Student: The target is a cytidyltransferase-like domain-containing protein from Leotiomycetes.

Its sequence is: MSTSPSSDPDQMLTHFRQALQSFRTSNAPFRILSSVPKPLNSTSLPPPPPPKTLYILDSSFNPPTLAHARIILSALQSSTSAATPHRVLLLLAIKNADKAPKPASFEERLAMMEIFAQDLLANFKPSSTTQPEQGEVGVDIAVTTLPYFADKYPHISPSEAYPLPETEQVHLVGYDTLVRLLDTKYYPPSHSLKPIQPFLEEHRLRVTYRADHEWGDREAQDRYLSDLGEGKREDIGGLSKWVTEKRIVMVDGRKDGEEVISSTKVRKAVVDGDEKALGKLVTTGVKDWILRNALYKE

The starting minibinder is: SELEDEFKALFAFYIFAVADIEGLDPDEAEREAERILDATPDELVAAYERFVAAGNADERLEESYELWRSQ

Predicted starting complex, target first:
């Protein structure tokens, strides 16, 4: 048994390019392309148990940022009582259109997602209660061709990697996504929340507050959720148990006084040549990758 | 009609998906999705044709469109 660090940028890009081509020529709607740390290469070992909790971050990763890192680390640190392994899924929607992705290609985003995952795990500190069999936290890097949430989650599990009922999906989303998911305009013909009920029966949403004023202050966002928990939407199919059983929870995604971090700000920092600002927006490995490969210069 | 409403809802999610893939302004994507949900049939056809011309549609969205248009 041996492990090889992934360090050659050309080799990493070639790997993801080949994996993407294989995925595009298949009819698979979802595929894990890489994992961090790399799995052991022995067929004589028993397979690891499936994760009990799969934290899913579905984003453009163009590039991955410290905002993404904070959301994931917060979720991992909140898992203080779990004795079973947890995994993180970084999910990238690719193609469904003829035009090239911009500004970074999908293989460049996948490479940065792997580097980001390596940085994330190198900096992860488990809760102060060290578990003897806490298991290593792993990050899976996957692609999907499915743009619609109701199509995505059933193809993530059940799967060999994430079987039901063993694996519960926890989707890491913003408050704006929660409001959209619970908006009956998106559920014709009934215009009710019944179509989302199967998802929330088995899975959860971990919802990051929105800081900007278009979405109301923290009090308004808390009231949105408490109204659901008080049963005020049961006539349209919104179940109070989603709140009382913590199927939907609100969390902070940013420390007090911190500036908003976004991929748009990363791209601007690169265009401006501001490497100091860039270092405040992305992980060290992602910064080095962007600069070495001259990404986002145009 | 029910097929029109189903197409509108699916199309709106594709607008969000494309915005995520291309790193576009999520607030503009929200406004465009709301415009689609409120669109007249003629506006909806025009918006879909622009979406196809931009290379953003796939078979699933096209099937929903064709079902609506064929009734």
């Amino acid at each position: 048994m041996s492990t090889s660090p992934s360090s050659d940028p050309d080799q990493m890009l070639t790997h993801f390019r080949q994996a993407l081509q294989s995925f595009r020529t298949s009819n698979a709607p979802f595929r894990i392309l890489s994992s961090v740390p790399k799995p052991l290469n022995s067929t004589s070992l028993p397979p690891p148990p499936p994760p009990k909790t799969l934290y899913i971050l579905d984003s453009s990763f163009n590039p991955p940022t410290l905002a993404h890192a904070r959301i994931i680390l917060s979720a991992l640190q909140s898992s203080t009582s779990a004795a079973t392994p947890h995994r993180v899924l970084l999910l990238l929607a690719i193609k469904n259109a003829d035009k090239a992705p911009k500004p970074a290609s999908f293989e460049e985003r996948l490479a940065m997602m792997e580097i980001f995952a390596q940085d994330l795990l190198a900096n992860f500190k488990p809760s102060s209660t060290t578990q003897p069999e806490q298991g290593e936290v792993g990050v899976d890097i996957a692609v999907t061709t499915l743009p619609y949430f109701a199509d995505k989650y059933p193809h993530i599990s059940p799967s060999e990697a994430y079987p039901l009922p063993e694996t519960e999906q926890v989707h890491l989303v913003g408050y704006d996504t929660l409001v959209r998911l619970l908006d009956t305009k998106y559920y014709p013909p009934s215009h009710s929340l019944k179509p989302i009920q199967p998802f929330l029966e088995e899975h959860r949403l971990r919802v990051t507050y929105r800081a900007d004023h278009e979405w109301g202050d923290r009090e308004a966002q808390d009231r949105y959720l408490s109204d659901l928990g008080e049963g005020k939407r049961e006539d349209i199919g919104g179940l109070s148990k989603w709140v009382t059983e913590k199927r939907i929870v609100m969390v902070d995604g940013r420390k007090d006084g911190e500036e908003v971090i976004s991929s748009t700000k990363v791209r601007k920092a690169v265009v401006d040549g501001d490497e100091k600002a860039l270092g405040k927006l992305v992980t060290t490995g992602v910064k080095d990758w962007i600069l070495r490969n001259a990404l986002y210069k145009e | 009609s029910e097929l029109e409403d189903e197409f509108k809802a699916l199309f709106a999610f594709y607008i969000f998906a494309v915005a995520d893939i291309e790193g576009l302004d999520p607030d503009e994507a929200e406004r465009e999705a709301e415009r689609i949900l409120d669109a007249t049939p003629d506006e909806l056809v025009a918006a879909y044709e622009r979406f196809v011309a931009a290379g953003n549609a796939d078979e699933r969205l096209e099937e929903s469109y064709e079902l609506w248009r064929s009734q």

All structures here are computed, and every statement about binding is a prediction from a modeled interface rather than a measurement.

How does the mutant with Y14S, in the binder's first helix, fare?

Tutor: It ranks higher than the start and becomes the parent, the design that later edits build on. The tyrosine rests against target P147, whereas serine contacts target Y148 and hydrogen-bonds to it. Binder D58 and R60 also gain contacts with Y148, so removing the large ring may let the binder settle around that target residue.

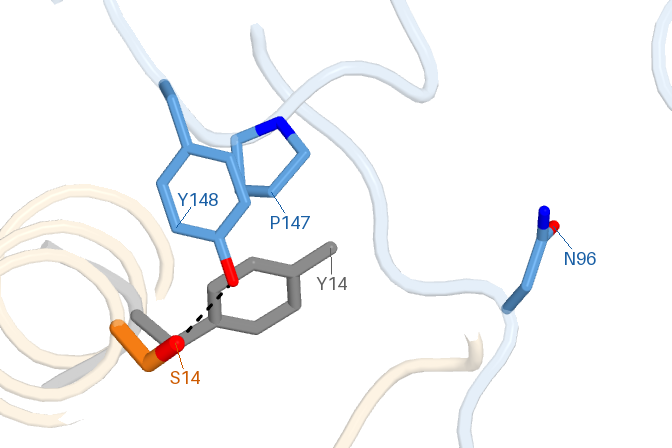
Y14S near target N96, P147 and Y148, with the old side chain in gray, the new one in orange and target residues in blue. Only one of the repeated predictions is pictured each time, with dashes for its possible hydrogen bonds; the text follows the consensus of the predictions, so the two can differ.

Student: What about A33L, in the second helix?

Tutor: Predicted affinity falls sharply, so alanine stays. A33 only grazes target Y186, and the leucine mutant cannot be placed reliably on the target. There may be too little room for a larger side chain, though there are no new contacts to check that against.

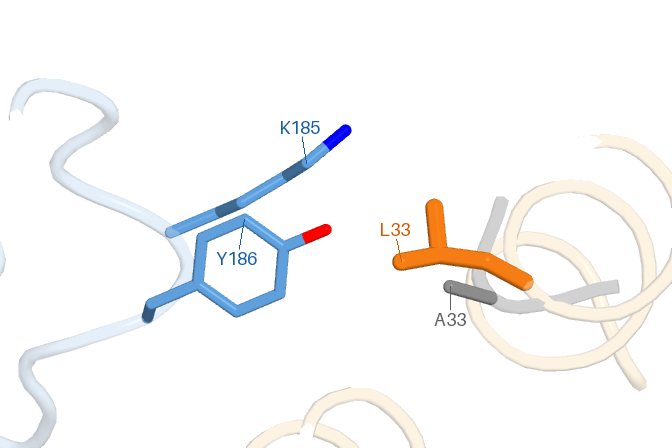
A33L, shown with target K185 and Y186.

Student: Back in the first helix, what does F16Y do?

Tutor: The ranking is essentially unchanged, and the parent keeps phenylalanine. Both rings lie against target R180 and Y186, and the added hydroxyl hydrogen-bonds to Y186. Elsewhere, binder D27 loses a salt bridge to target R210 but also escapes the like charge of target D212. The gains and losses may cancel.

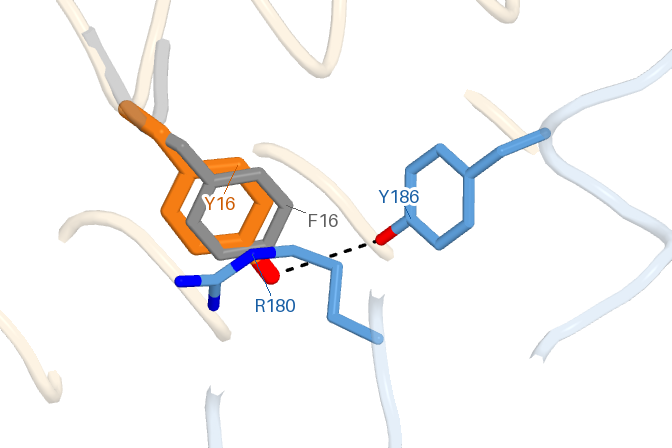
F16Y beside target R180 and Y186.

Student: And F16L, at the same position?

Tutor: This mutant ranks lower and is set aside. Leucine keeps the contact with target Y186 but loses the one with R180. A flat aromatic ring can lie along an arginine side chain, which may be why phenylalanine and tyrosine both serve better than the shorter, branched leucine.

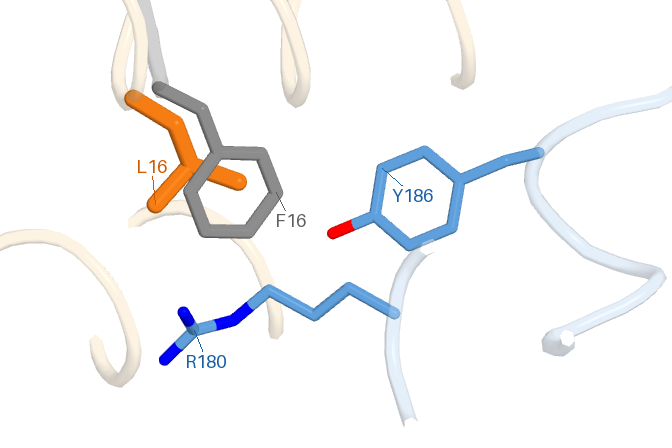
F16L with target R180 and Y186.

Student: What happens with D20N in the first helix and R31V in the second?

Tutor: Predicted affinity rises, and both edits join Y14S in the parent. Binder D20 only brushes target S60, while N20 hydrogen-bonds to target D58. Binder R31 has a marginal contact with target E214, and valine has no lasting partner. Replacing a negative charge with a neutral hydrogen-bond donor near a target aspartate makes chemical sense, but the edits come together, so neither can take the credit alone.

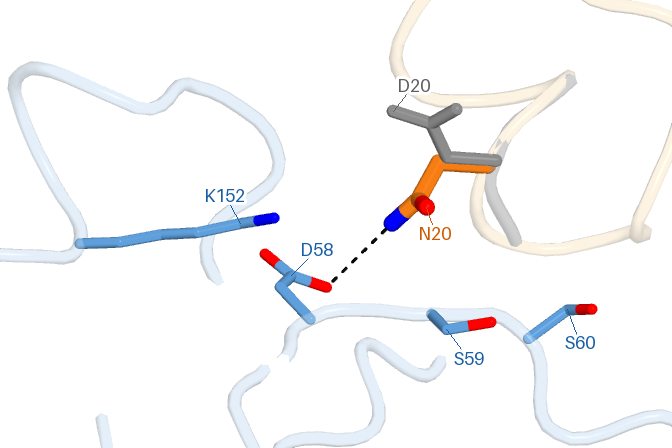
D20N among target D58, S59, S60 and K152.

Student: How does L37N, in the second helix, compare?

Tutor: It comes out about level with the parent and is not kept. Leucine sits against target K185 and Y186, whereas asparagine only skims K185. Binder F13 and F16 lose some packing too. Since all this costs so little, the leucine's contacts are probably not essential.

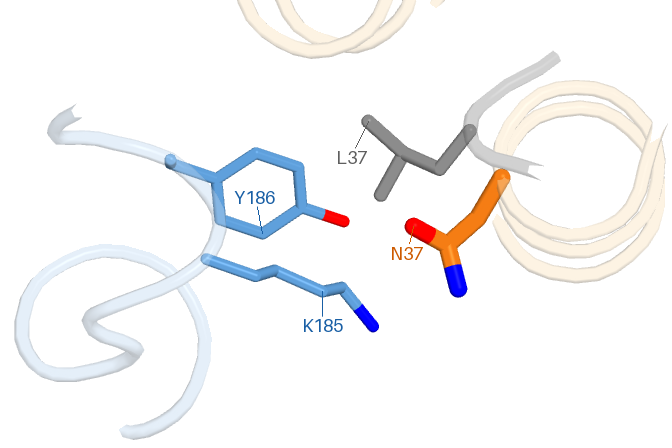
L37N next to target K185 and Y186.

Student: What about E2I, at the start of the first helix?

Tutor: Predicted affinity holds steady, and glutamate remains. E2 leans on target P189, which isoleucine hardly reaches. Exchanging a charged side chain for a hydrophobic one with so little effect suggests that this position contributes little.

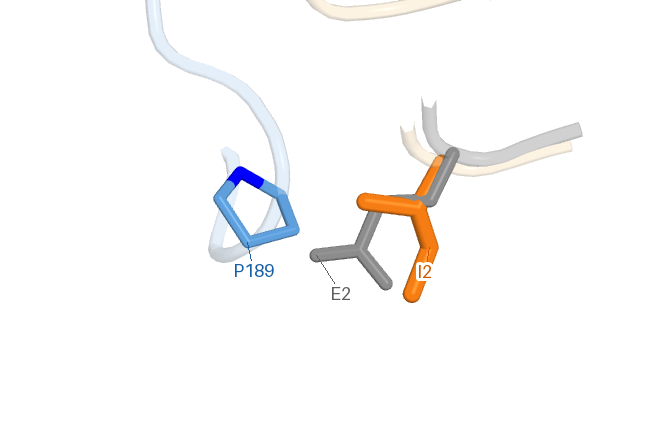
E2I alongside target P189.

Student: Further along that helix, how does A17F do?

Tutor: It ranks far lower, so the parent keeps A17. Alanine fits against target P147, and phenylalanine reaches target A93 and L146 as well. Meanwhile, binder F13 loses its packing with target R180 and Y187, and binder S14 its packing with target Y148. The ring may win its own contacts by pushing the rest of the helix out of place.

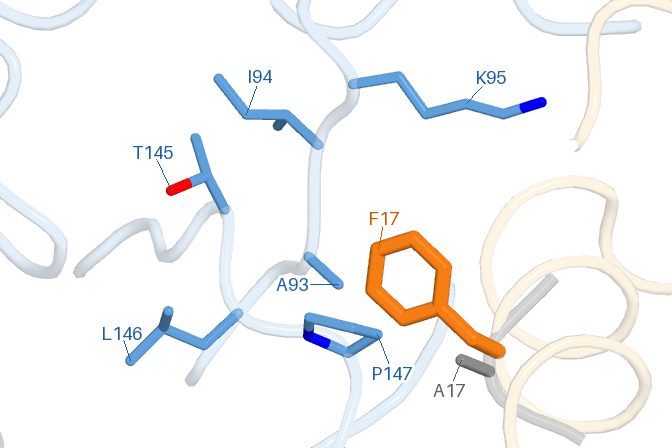
A17F amid target residues including A93, L146 and P147.

Student: And A9K, also in the first helix?

Tutor: Predicted affinity falls steeply, and the edit is dropped. Lysine touches target Y186 and P188 just as alanine does, but binder E2 comes away from target P189, and binder D27 loses its salt bridge to target R210. New contacts form with target K185 without making up the difference. A long, charged side chain in a spot that suits a methyl group probably shifts the binder.

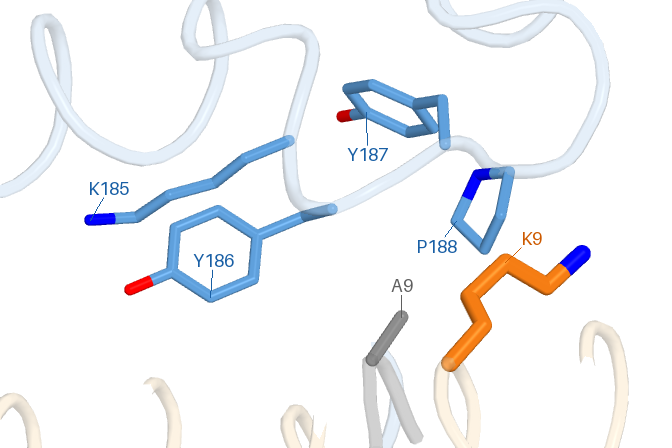
A9K against the target stretch from K185 to P188.

Student: What comes of pairing F16E with E63R, in the fourth helix?

Tutor: The pair ranks lower, and neither edit is kept. Binder E16 still contacts target R180, now with a salt bridge, and trades packing against target Y186 for a hydrogen bond. Binder position 63 has no stable target contact before or after. The result agrees with a preference for a ring at position 16, even over a complementary charge, although E63R could share the blame.

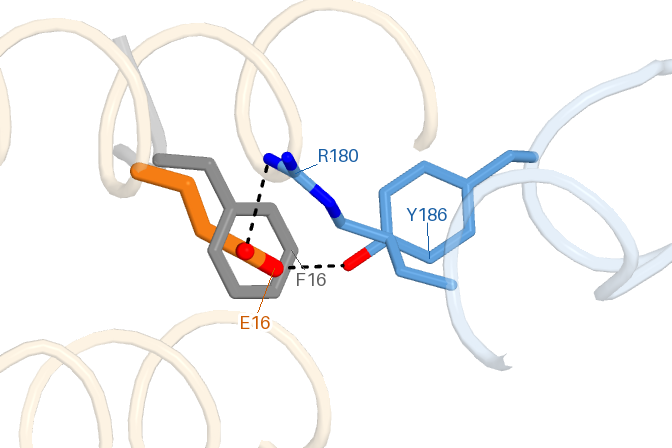
F16E near target R180 and Y186.

Student: How does N20Y fare?

Tutor: It ranks far below the parent, so asparagine stays. The hydrogen bond to target D58 disappears, and tyrosine makes only glancing contact with target S60 and R109. Binder F13 and F16 also lose packing with target Y187 and Y186, respectively. This polar site seems to suit a compact amide much better than a bulky ring.

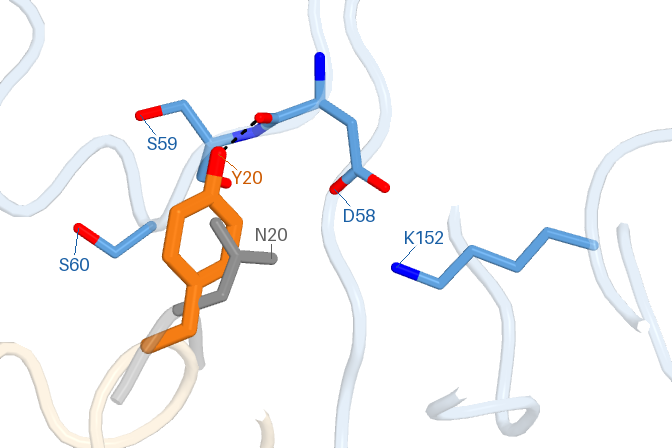
N20Y with target D58, S59, S60 and K152.

Student: What does the charge reversal E30R do in the second helix?

Tutor: Predicted affinity barely moves, and the parent is unchanged. Glutamate forms a salt bridge with target R180, while arginine gives that up and lies against target W215. Binder E22 and G23 gain backbone hydrogen bonds with target N62 and R267. The salt bridge appears replaceable, perhaps because these new contacts compensate.

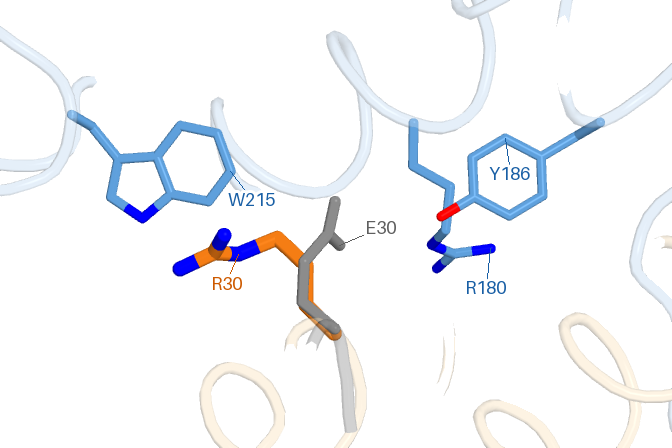
E30R among target R180, Y186 and W215.

Student: What about L10Y with V18E, both in the first helix?

Tutor: Predicted affinity falls, and both are left behind. Binder L10 nestles against target Y148, which the tyrosine scarcely touches. At binder position 18, glutamate turns a faint contact with target K95 into a salt bridge. Binder S14 also loses its packing with Y148, so a looser fit there may outweigh the new charge pair, but the two effects cannot be separated.

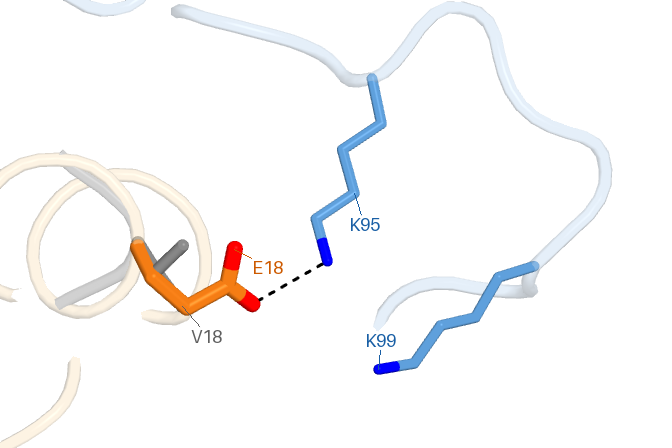
V18E beside target K95 and K99.

Student: How does D27E, in the second helix, compare?

Tutor: It ranks lower, and aspartate is retained. D27 makes a salt bridge with target R210 and a hydrogen bond with target W215, despite the nearby acidic target residues D212 and E214. Glutamate loses both bonds and remains close to E214. The charge is the same, so side-chain length and geometry probably make the difference.

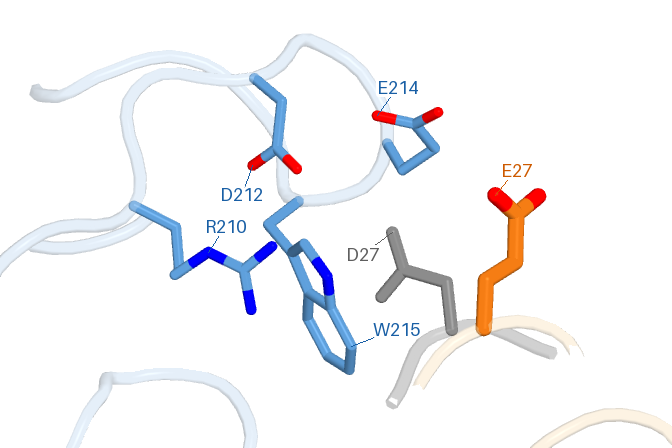
D27E with target R210, D212, E214 and W215.

Student: And I21F in the first helix, combined with D27V?

Tutor: This mutant ranks much lower and is discarded. Binder I21 packs against target A93, K95 and F106. Phenylalanine loses F106 but keeps the others, along with the backbone hydrogen bond to target R109. Binder V27 touches target E214 but cannot make aspartate's bonds to R210 and W215. Either edit, or both, could be responsible.

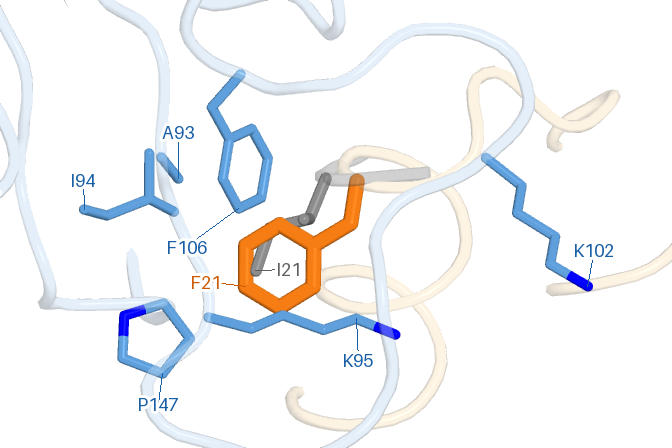
I21F surrounded by target residues including A93, K95 and F106.

Student: What happens with E30L?

Tutor: There is a large fall in predicted affinity, so E30 stays. Leucine cannot form the salt bridge to target R180, and the mutant has no trustworthy bound arrangement. Losing that bridge is unlikely to be the whole reason, since E30R loses it too and holds its rank. The position may need a long, flexible side chain with a polar end.

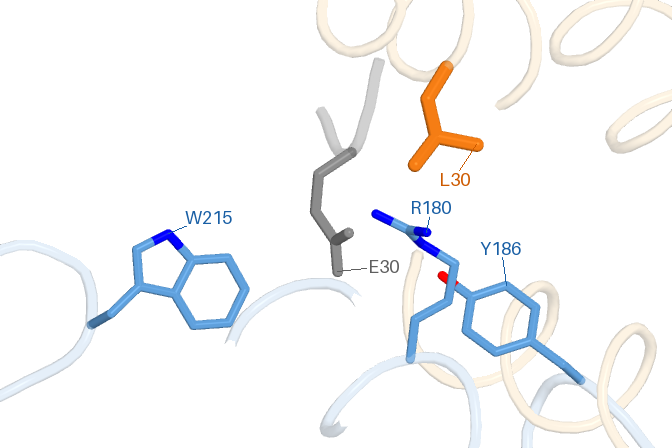
E30L laid onto the parent's pose, with target R180, Y186 and W215.

Student: What does F13Q do, in the first helix?

Tutor: It ranks higher and becomes the parent. Phenylalanine contacts target Y148, R180, Y186 and Y187, while glutamine keeps only Y148 and Y186. Binder F16 also loses its packing with Y186. These contacts do not explain the gain, though a flexible polar side chain may sit more easily among these partly polar neighbors.

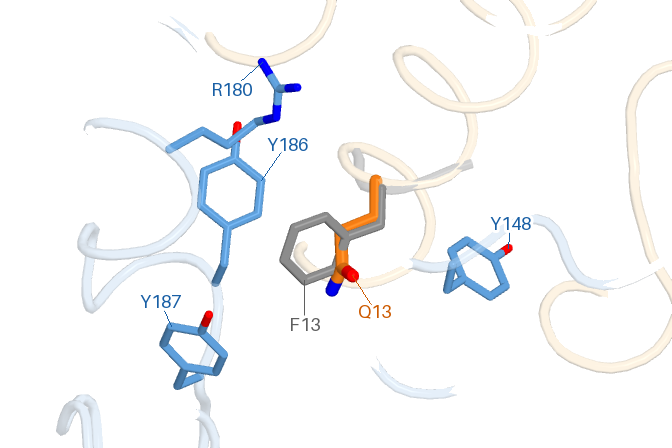
F13Q amid target Y148, R180, Y186 and Y187.

Student: Which design is best overall?

Tutor: The one carrying F13Q, Y14S, D20N and R31V. It ranks far higher than the start, and its interface is predicted with confidence.

Its sequence is: SELEDEFKALFAQSIFAVANIEGLDPDEAEVEAERILDATPDELVAAYERFVAAGNADERLEESYELWRSQ

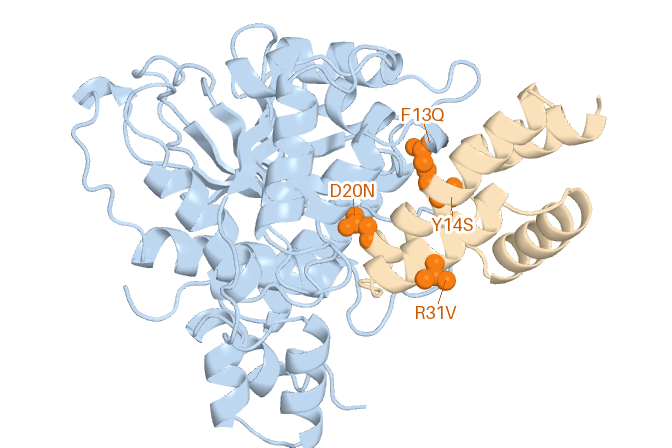
The whole final complex, with the target in pale blue, the binder in pale orange and side chains that differ from the start as orange spheres.

Student: So what does this target want from a binder?

Tutor: The predictions favor an interface carried mainly by the binder's first helix. They favor small side chains at binder positions 9, 14 and 17: alanine against target Y186 and P188, serine bonding to Y148, and alanine against P147. Glutamine is preferred to phenylalanine at 13, and an aromatic ring suits 16, beside target R180. Binder N20 offers a compact amide to target D58. Binder L10 and I21 supply aliphatic packing, though the evidence for them comes only from paired edits.

In the second helix, the predictions favor aspartate at 27 for target R210, glutamate or arginine over leucine at 30, and alanine at 33. Binder positions 2 and 37 look more tolerant. The things to avoid are added bulk at 9, 17, 20 and 33, and trading established packing for a new salt bridge. Extra contacts at one residue do not reliably raise predicted affinity when its neighbors lose theirs.